# Shaping a minibinder for a bacterial XRE family regulator

The target is a bacterial transcriptional regulator of the XRE family.

Target sequence: MDTIKKKIGNNLKKLRTKKGLKQSELAELVGVEDKTISRIEVGGNYPSMDLLVRLAEALNCELVDFVNFSDKIIDSINELSKDDLKVLEKFVFLLKDKI

Starting binder sequence: MSEKLKKEFERVERIKEFINFLFFIALIKEFEEKKKENKDKLSKEDLKELEDGYSGIFDNFLQIMDEATEDLKEYVKEEFEEEEKKQ

A model of the two together, with the target as the first chain:
């Protein structure tokens, strides 16, 4: 199963290649290093909100186009096993102490 | 590391990623609403500040999730070690 970071990176790659831009060209347009674009596209990093806005402007798209798998969110919730839900519950208890 | 422990660590990582993603989507939606509410009042500097604020919220959340993940992995490891001692 692809990570969510990788799915976001795949969307960035699709939008970039639709515009005919190399990673280096997009990096120059948005004012970051080439490695920043490549790391996001392979699912290594989440983009910052600031970068995401600049990417959307450069690619002439909406912020939601990078995360346009909302139907898959509901499917992902329905796919959670009982053991997955136990882990999720433990995260909730741990987070209550940290927030 | 036992196969059962590795499998449970992978589950913890999957649920961590799921939570991070839900929070990221929620932040994107909230950012978009803040932009709409203040469309006529935001300078370029105001927009930059809003962007930095939401980025900071997400980075802080990721740090909190990393800490919670390590805590949960330690708990899972201790449970597995206790079960091995009983065998």
């Amino acid at each position: 199963m692809d990570t969510i970071k990788k799915k976001i990176g795949n969307n960035l790659k699709k939008l970039r290649t639709k515009k005919g831009l190399k990673q280096s060209e997009l990096a120059e347009l948005v004012g970051v290093e080439d490695k920043t674009i490549s790391r996001i596209e392979v699912g290594g990093n989440y983009p910052s909100m600031d970068l995401l806005v600049r990417l959307a402007e450069a690619l002439n798209c909406e912020l939601v186009d990078f995360v346009n798998f909302s139907d898959k969110i509901i499917d992902s919730i329905n796919e959670l096993s009982k053991d997955d839900l136990k882990v999720l519950e433990k995260f909730v208890f741990l987070l209550k102490d940290k927030i | 590391m036992s196969e059962k422990l590795k499998k449970e660590f992978e589950r913890v990582e999957r649920i961590k990623e799921f939570i991070n993603f839900l929070f990221f989507i929620a932040l994107i939606k909230e950012f978009e609403e803040k932009k709409k509410e203040n469309k006529d009042k935001l300078s370029k500097e105001d927009l930059k500040e809003l962007e930095d604020g939401y980025s900071g919220i997400f980075d802080n959340f990721l740090q909190i999730m990393d800490e919670a993940t390590e805590d949960l992995k330690e708990y899972v490891k201790e449970e597995f070690e206790e079960e091995e001692k009983k065998q």

All structures and binding effects described here were predicted by computer, not measured in a lab.

## The middle of helix 1 and its neighbours

The first design changed F to L at position 18 and F to Y at position 24. The binder's F18 had touched target S76 and L80, while F24 lay against target I8, Y46, P47 and V67. Under these changes, the predicted interface became much stronger, and this design became the current lead.

L18 kept the L80 contact, and Y24 added a hydrogen bond to the target's P47 backbone. A hydroxyl can anchor a ring without sacrificing its hydrophobic surface, which may explain the gain, though either change could have contributed.

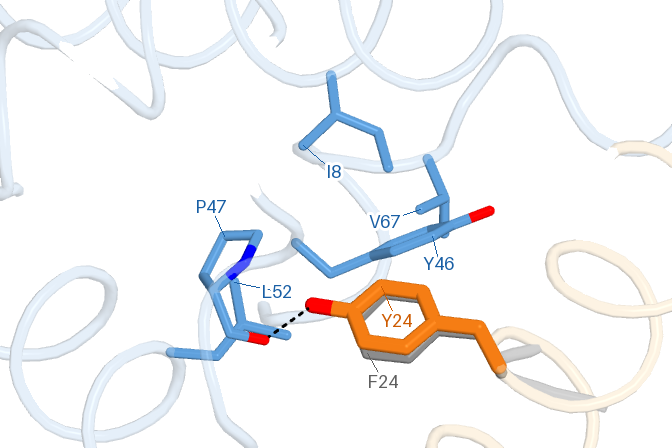
F to Y at position 24 beside target I8, Y46, P47 and V67, with the old side chain gray, the new one orange and target residues blue. The close-ups each come from a single predicted structure, whose polar contacts are dashed; the text counts only contacts that most of the models share.

Next came K to R at position 35, D to K at position 52 and L to I at position 72. Binder K35 had no steady partner, D52 sat near the like-charged target D50, and L72 touched target K90, F91 and L94. The computed stability of the complex was about unchanged, so the current lead stayed.

R35 reached target V53 and L63, K52 removed the charge clash, and I72 kept the same partners. Any benefit may have been offset by contacts lost elsewhere.

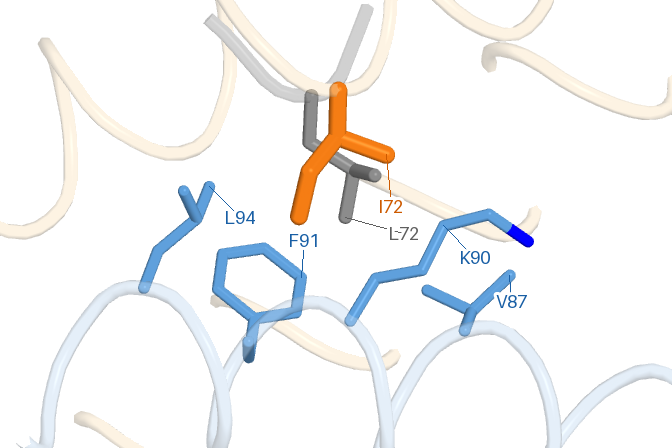
L to I at position 72, with target K90, F91 and L94.

Another design combined F to W at position 21, E to N at position 51 and L to I at position 72. Binder F21 had nestled among target I4, I8, V67, F69, S70 and I73, E51 lay against target D50 and V53, and L72 against K90, F91 and L94. With these in place, the binder was predicted to fall far short of the current lead.

W21 hydrogen-bonded to the target's V67 backbone but lost I8 and S70, while N51 bonded to D50 and left V53. I72 again kept its partners, so a poor fit of the larger ring is one plausible cause.

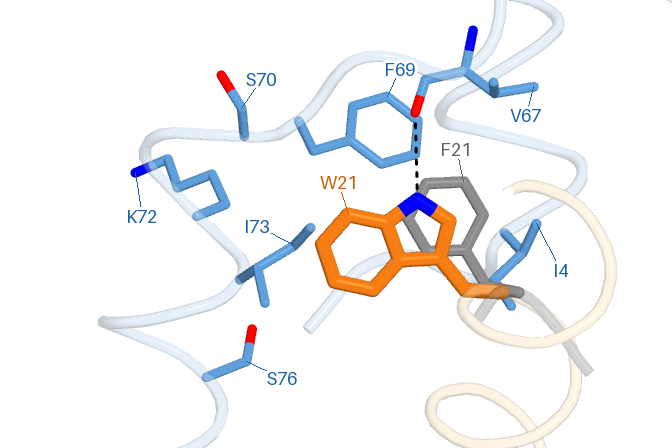
F to W at position 21, with target I4, V67, F69 and I73.

## Around target D84 and F91

The following changes were R to K at position 11 and E to R at position 79. Binder R11 had hydrogen-bonded to target S81 and formed salt bridges with D83 and D84, while E79 paired with target K90. The modelled interface became much weaker.

K11 retained only a contact with target V87, and R79 found no steady partner. Lysine keeps the charge but lacks arginine's broad hydrogen-bonding head, and the charge reversal at 79 probably added to the cost.

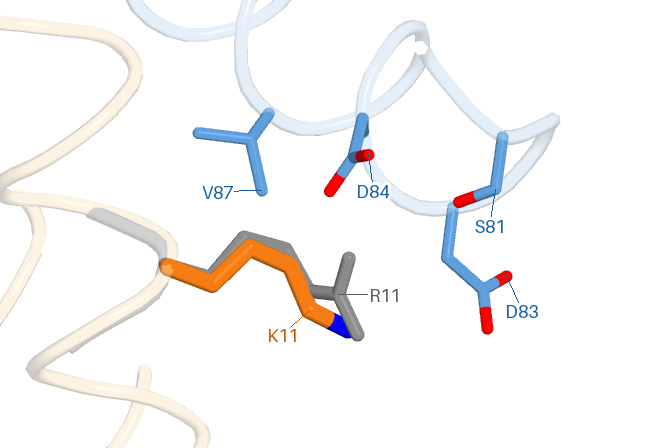
R to K at position 11, with target S81, D83, D84 and V87.

E to Y at position 17 was paired with M to Q at position 65. Binder E17 had only grazed target M1, D2, I4 and Y46, whereas M65 rested on target F91 and L95. The predicted result was a greatly destabilized complex.

Y17 made only glancing contacts. Q65 kept both partners, but a polar amide probably suits that oily patch less well than methionine does.

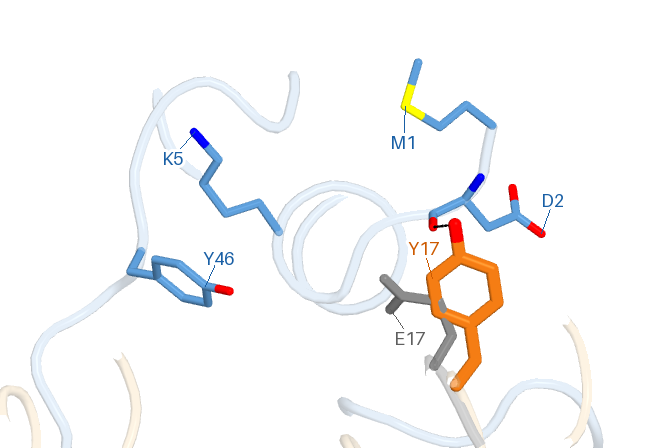
E to Y at position 17, with target M1, D2, K5 and Y46.

Then came I to M at position 15 and E to I at position 67. Binder I15 had touched target D84, V87, L88 and F91, and E67 had a salt bridge with target K98. In the prediction, this binder roughly matched the current lead, which was retained.

M15 also reached target L80, while I67 touched K98 without the charge pairing. Either both positions are tolerant or their effects cancelled.

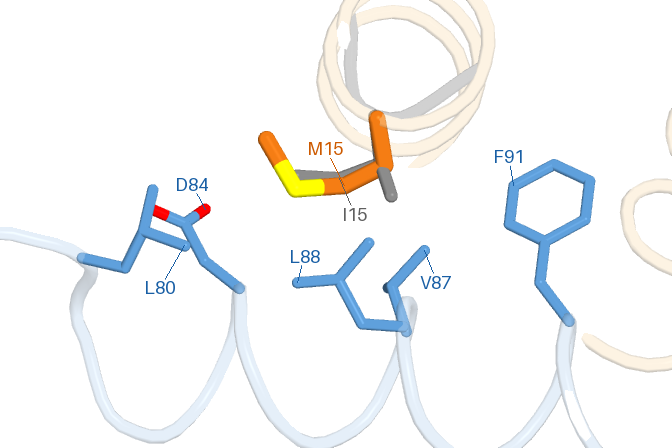
I to M at position 15, with target L80, D84, V87, L88 and F91.

## The hydrophobic face and its charged edges

One design made the changes E to D at position 8, R to A at position 11 and Y to G at position 24. Binder E8 had brushed target V87, R11 engaged S81, D83 and D84, and Y24 sat by I8, Y46 and V67, bonded to P47. The interface was predicted to become far weaker.

No reliable binding arrangement emerged, so new contacts could not be read. Stripping away both the arginine and the ring probably removed important anchors, and glycine also tends to loosen a helix.

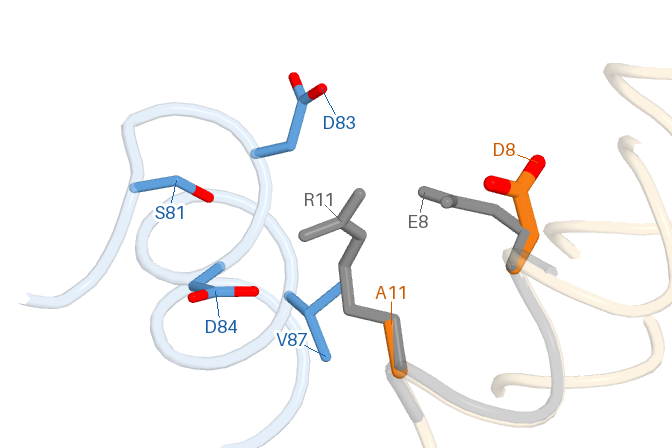
R to A at position 11 and E to D at position 8, laid onto the earlier design's pose beside target S81, D83, D84 and V87.

The next pair was L to M at position 18 and I to L at position 28. Binder L18 had touched target L80, and I28 lay among target M49, L52, L63 and V67. These changes sharply destabilized the modelled complex.

M18 kept L80, but L28 lost V67, as did the binder's neighbouring Y24. Leucine branches farther from the backbone than isoleucine, and that shape may fit this spot poorly.

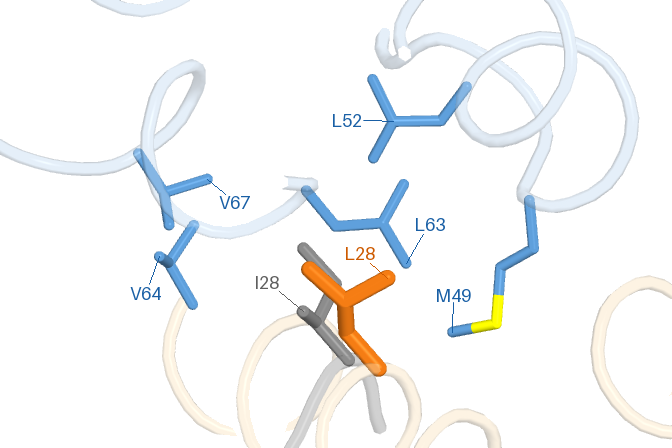
I to L at position 28, with target M49, L52, L63 and V67.

V to L at position 12 came with E to P at position 51 and E to G at position 79. Binder V12 had touched target V87 and F91, E51 touched D50 and V53, and E79 paired with K90. This binder was expected to underperform the current lead.

L12 kept its partners and P51 added target M49, but G79 lost the salt bridge. That loss, or placing proline and glycine in a helix, could account for the decline.

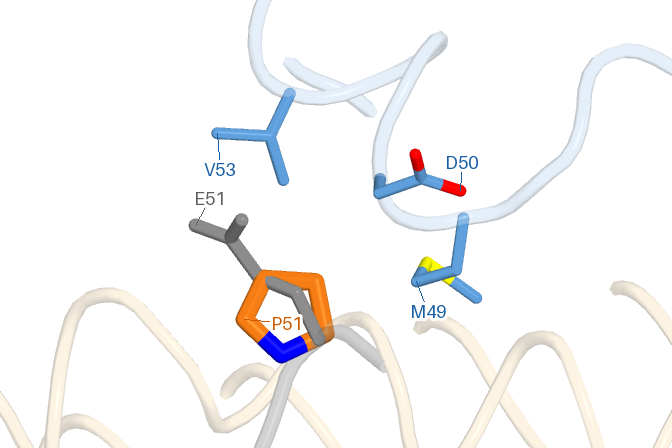
E to P at position 51, with target M49, D50 and V53.

A further design changed I to M at position 19 and Y to R at position 24. Binder I19 had rested on target L88 and F91, and Y24 on I8, Y46 and V67. The computed interface weakened greatly.

M19 kept its partners. R24 preserved the hydrogen bond to target P47 but traded the ring's contacts for S48, suggesting that the bond is not enough without hydrophobic bulk.

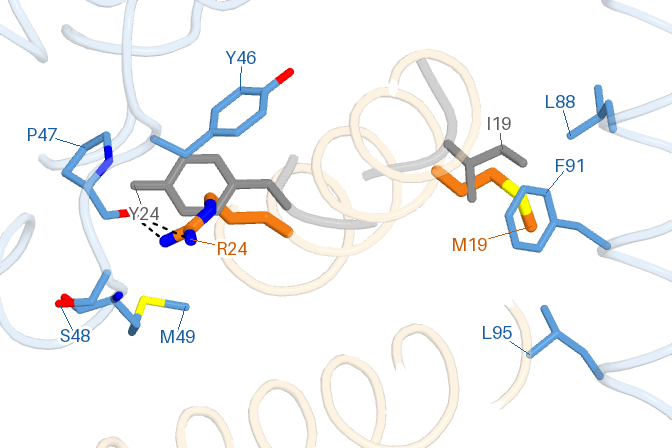
Y to R at position 24 and I to M at position 19, with target Y46, P47, S48, L88 and F91.

E to W at position 17 was tried with F to I at position 31. Binder E17 had skimmed the target's N-terminus and Y46, while F31 covered target M49, V53 and L63. The predicted effect was a much less stable complex.

The binder shifted, with W17 taking over the site around target I8, Y46, P47 and V67 that Y24 had occupied. I31 made no steady contact. The tryptophan's new contacts apparently did not make up for the displaced interface.

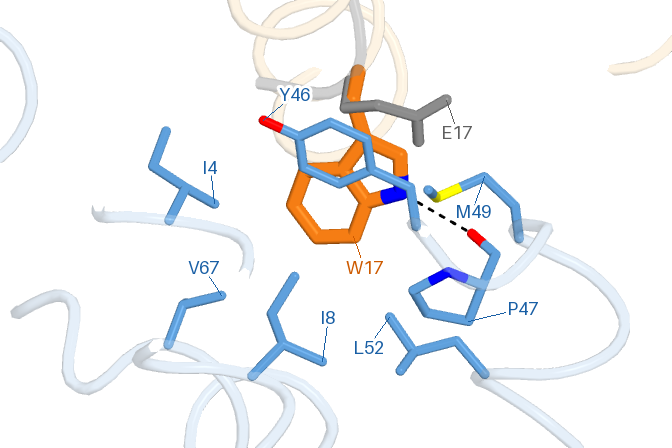
E to W at position 17, with the old binder laid onto the new pose beside target I4, I8, Y46, P47 and V67.

Next were F to E at position 21, I to V at position 28 and E to Y at position 79. Binder F21 had filled the patch around target I4, I8, F69 and I73, I28 touched M49, L52, L63 and V67, and E79 paired with K90. The design was predicted to bind less well than the current lead.

E21 held only target I4, including a bond to its backbone, and Y79 had no steady partner. V28 kept all of isoleucine's partners, so the lost ring and salt bridge are likelier causes.

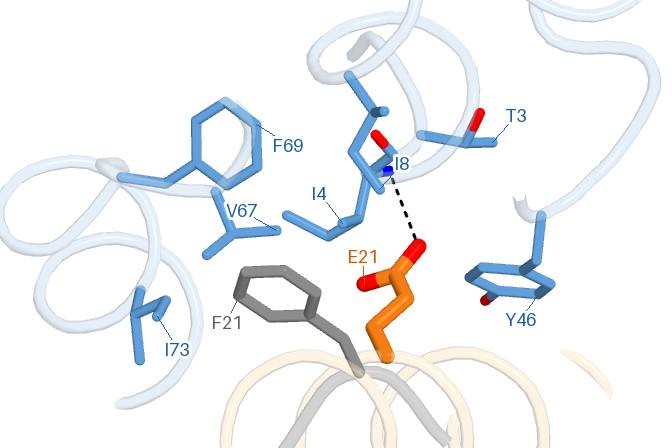
F to E at position 21, with target I4, I8, F69 and I73.

Y to L at position 24 accompanied E to I at position 51. Binder Y24 had touched target I8, Y46 and V67 and bonded to P47, while E51 lay against D50 and V53. The modelled interface came out far weaker.

I51 kept its partners, but L24 touched only target Y46 and M49 and could not supply the hydrogen bond. Hydrophobicity alone seemed insufficient at position 24.

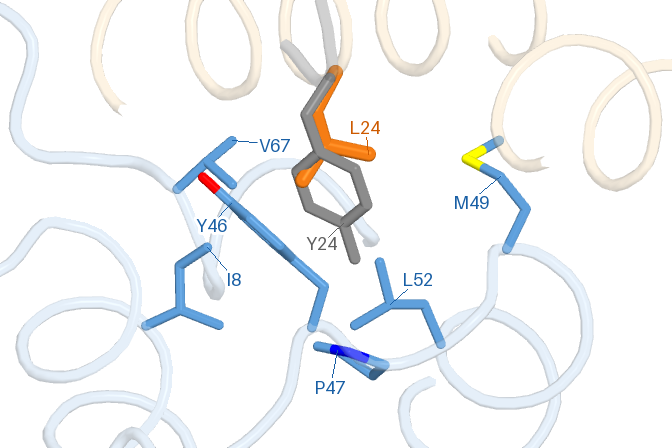
Y to L at position 24, with target I8, Y46, P47, M49 and V67.

Another pair was V to F at position 12 and I to F at position 19. Both old residues had touched target F91, with V12 also meeting V87 and I19 meeting L88. The complex was computed to be far less stable.

F19 kept its partners, but binder F12 and K16 both lost target F91. The added rings may have crowded a surface better served by compact side chains.

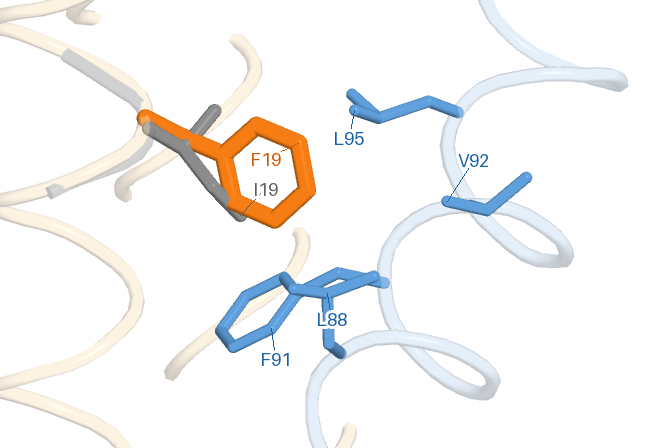
I to F at position 19, with target L88, F91, V92 and L95.

## The surface around target M49

S to D at position 55 came with F to L at position 58. Binder S55 had hydrogen-bonded to the backbone of target M49 and D50 and to the D50 side chain, while F58 leaned on target Y46. This binder was predicted to trail the current lead.

D55 kept the backbone bonds but lost the side-chain one, and L58 merely brushed target P47. Extra negative charge near D50 and the missing ring contact may both have hurt.

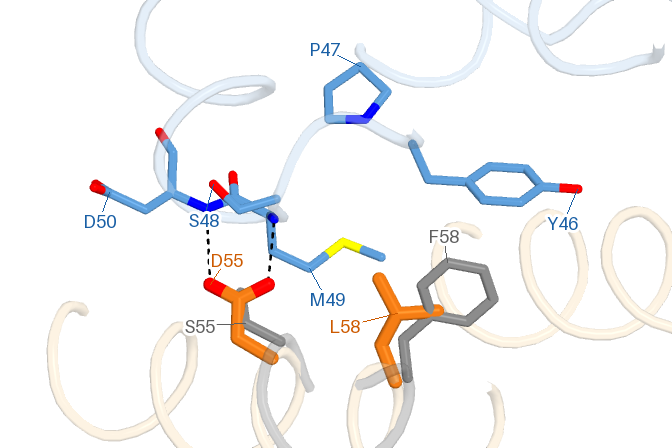
S to D at position 55 and F to L at position 58, with target Y46, P47, M49 and D50.

The next design combined E to D at position 17, I to V at position 28 and K to R at position 35. Binder E17 had only grazed the target, I28 touched target M49, L52, L63 and V67, and K35 had no steady partner. The predicted interface became stronger, and this design took over as the current lead.

D17 met target K5, V28 kept all its partners but L63, and R35 reached V53. Binder L18, F21 and L22 gained target I4, K7 and I73 respectively, though F21 lost V67 and its backbone bond to Y46. Helix 1 may have settled more favorably, but no single change can be credited: V28 and R35 had each appeared in designs that brought no gain.

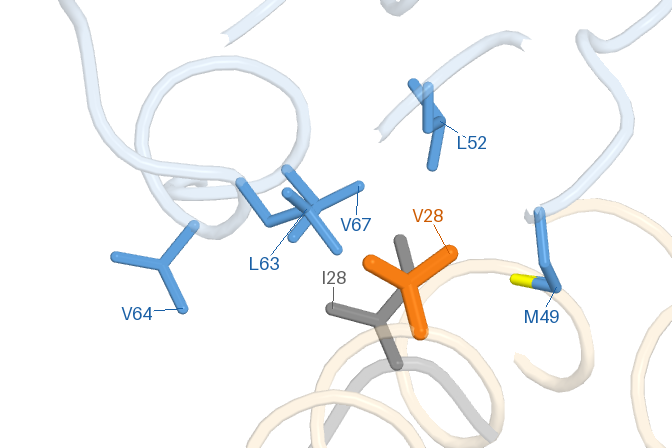
I to V at position 28, with target M49, L52, L63, V64 and V67.

## The whole interface

That design was the best overall, predicted to bind far better than the start and with a confidently modelled interface. It carried D17, L18, Y24, V28 and R35.

Final binder sequence: MSEKLKKEFERVERIKDLINFLFYIALVKEFEEKRKENKDKLSKEDLKELEDGYSGIFDNFLQIMDEATEDLKEYVKEEFEEEEKKQ

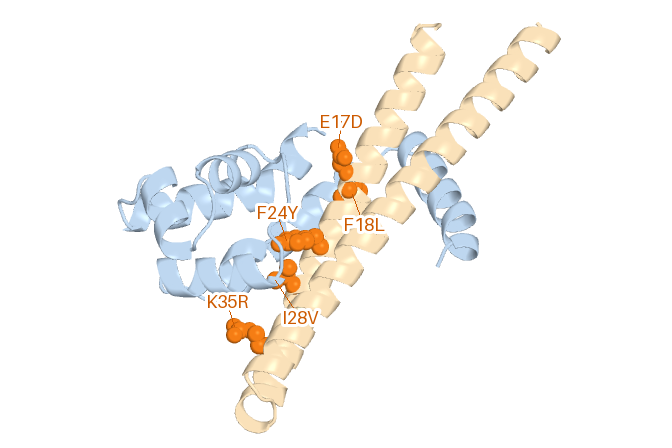
The final complex, with the target pale blue, the binder pale orange and side chains that differ from the start as orange spheres.

The predictions favor a hydrophobic face on binder helix 1, with phenylalanine at 21 against target I4, I8 and F69, and tyrosine at 24 offering both a ring and a bond to the P47 backbone. Beside target M49, they favor valine or isoleucine at 28 and phenylalanine at 31. Around target F91, they favor aliphatic side chains at binder positions 12, 15, 19, 65 and 72.

At the edges, the preferred binder residues are R11 facing target D83 and D84, E79 facing K90, S55 beside M49 and D50, and F58 against Y46. Most changes were tested in groups, so individual preferences remain inferences. The predictions argue against large rings at 12, 17 and 19, tryptophan or a charge at 21, a polar residue at 65, and giving up either the arginine at 11 or the ring at 24.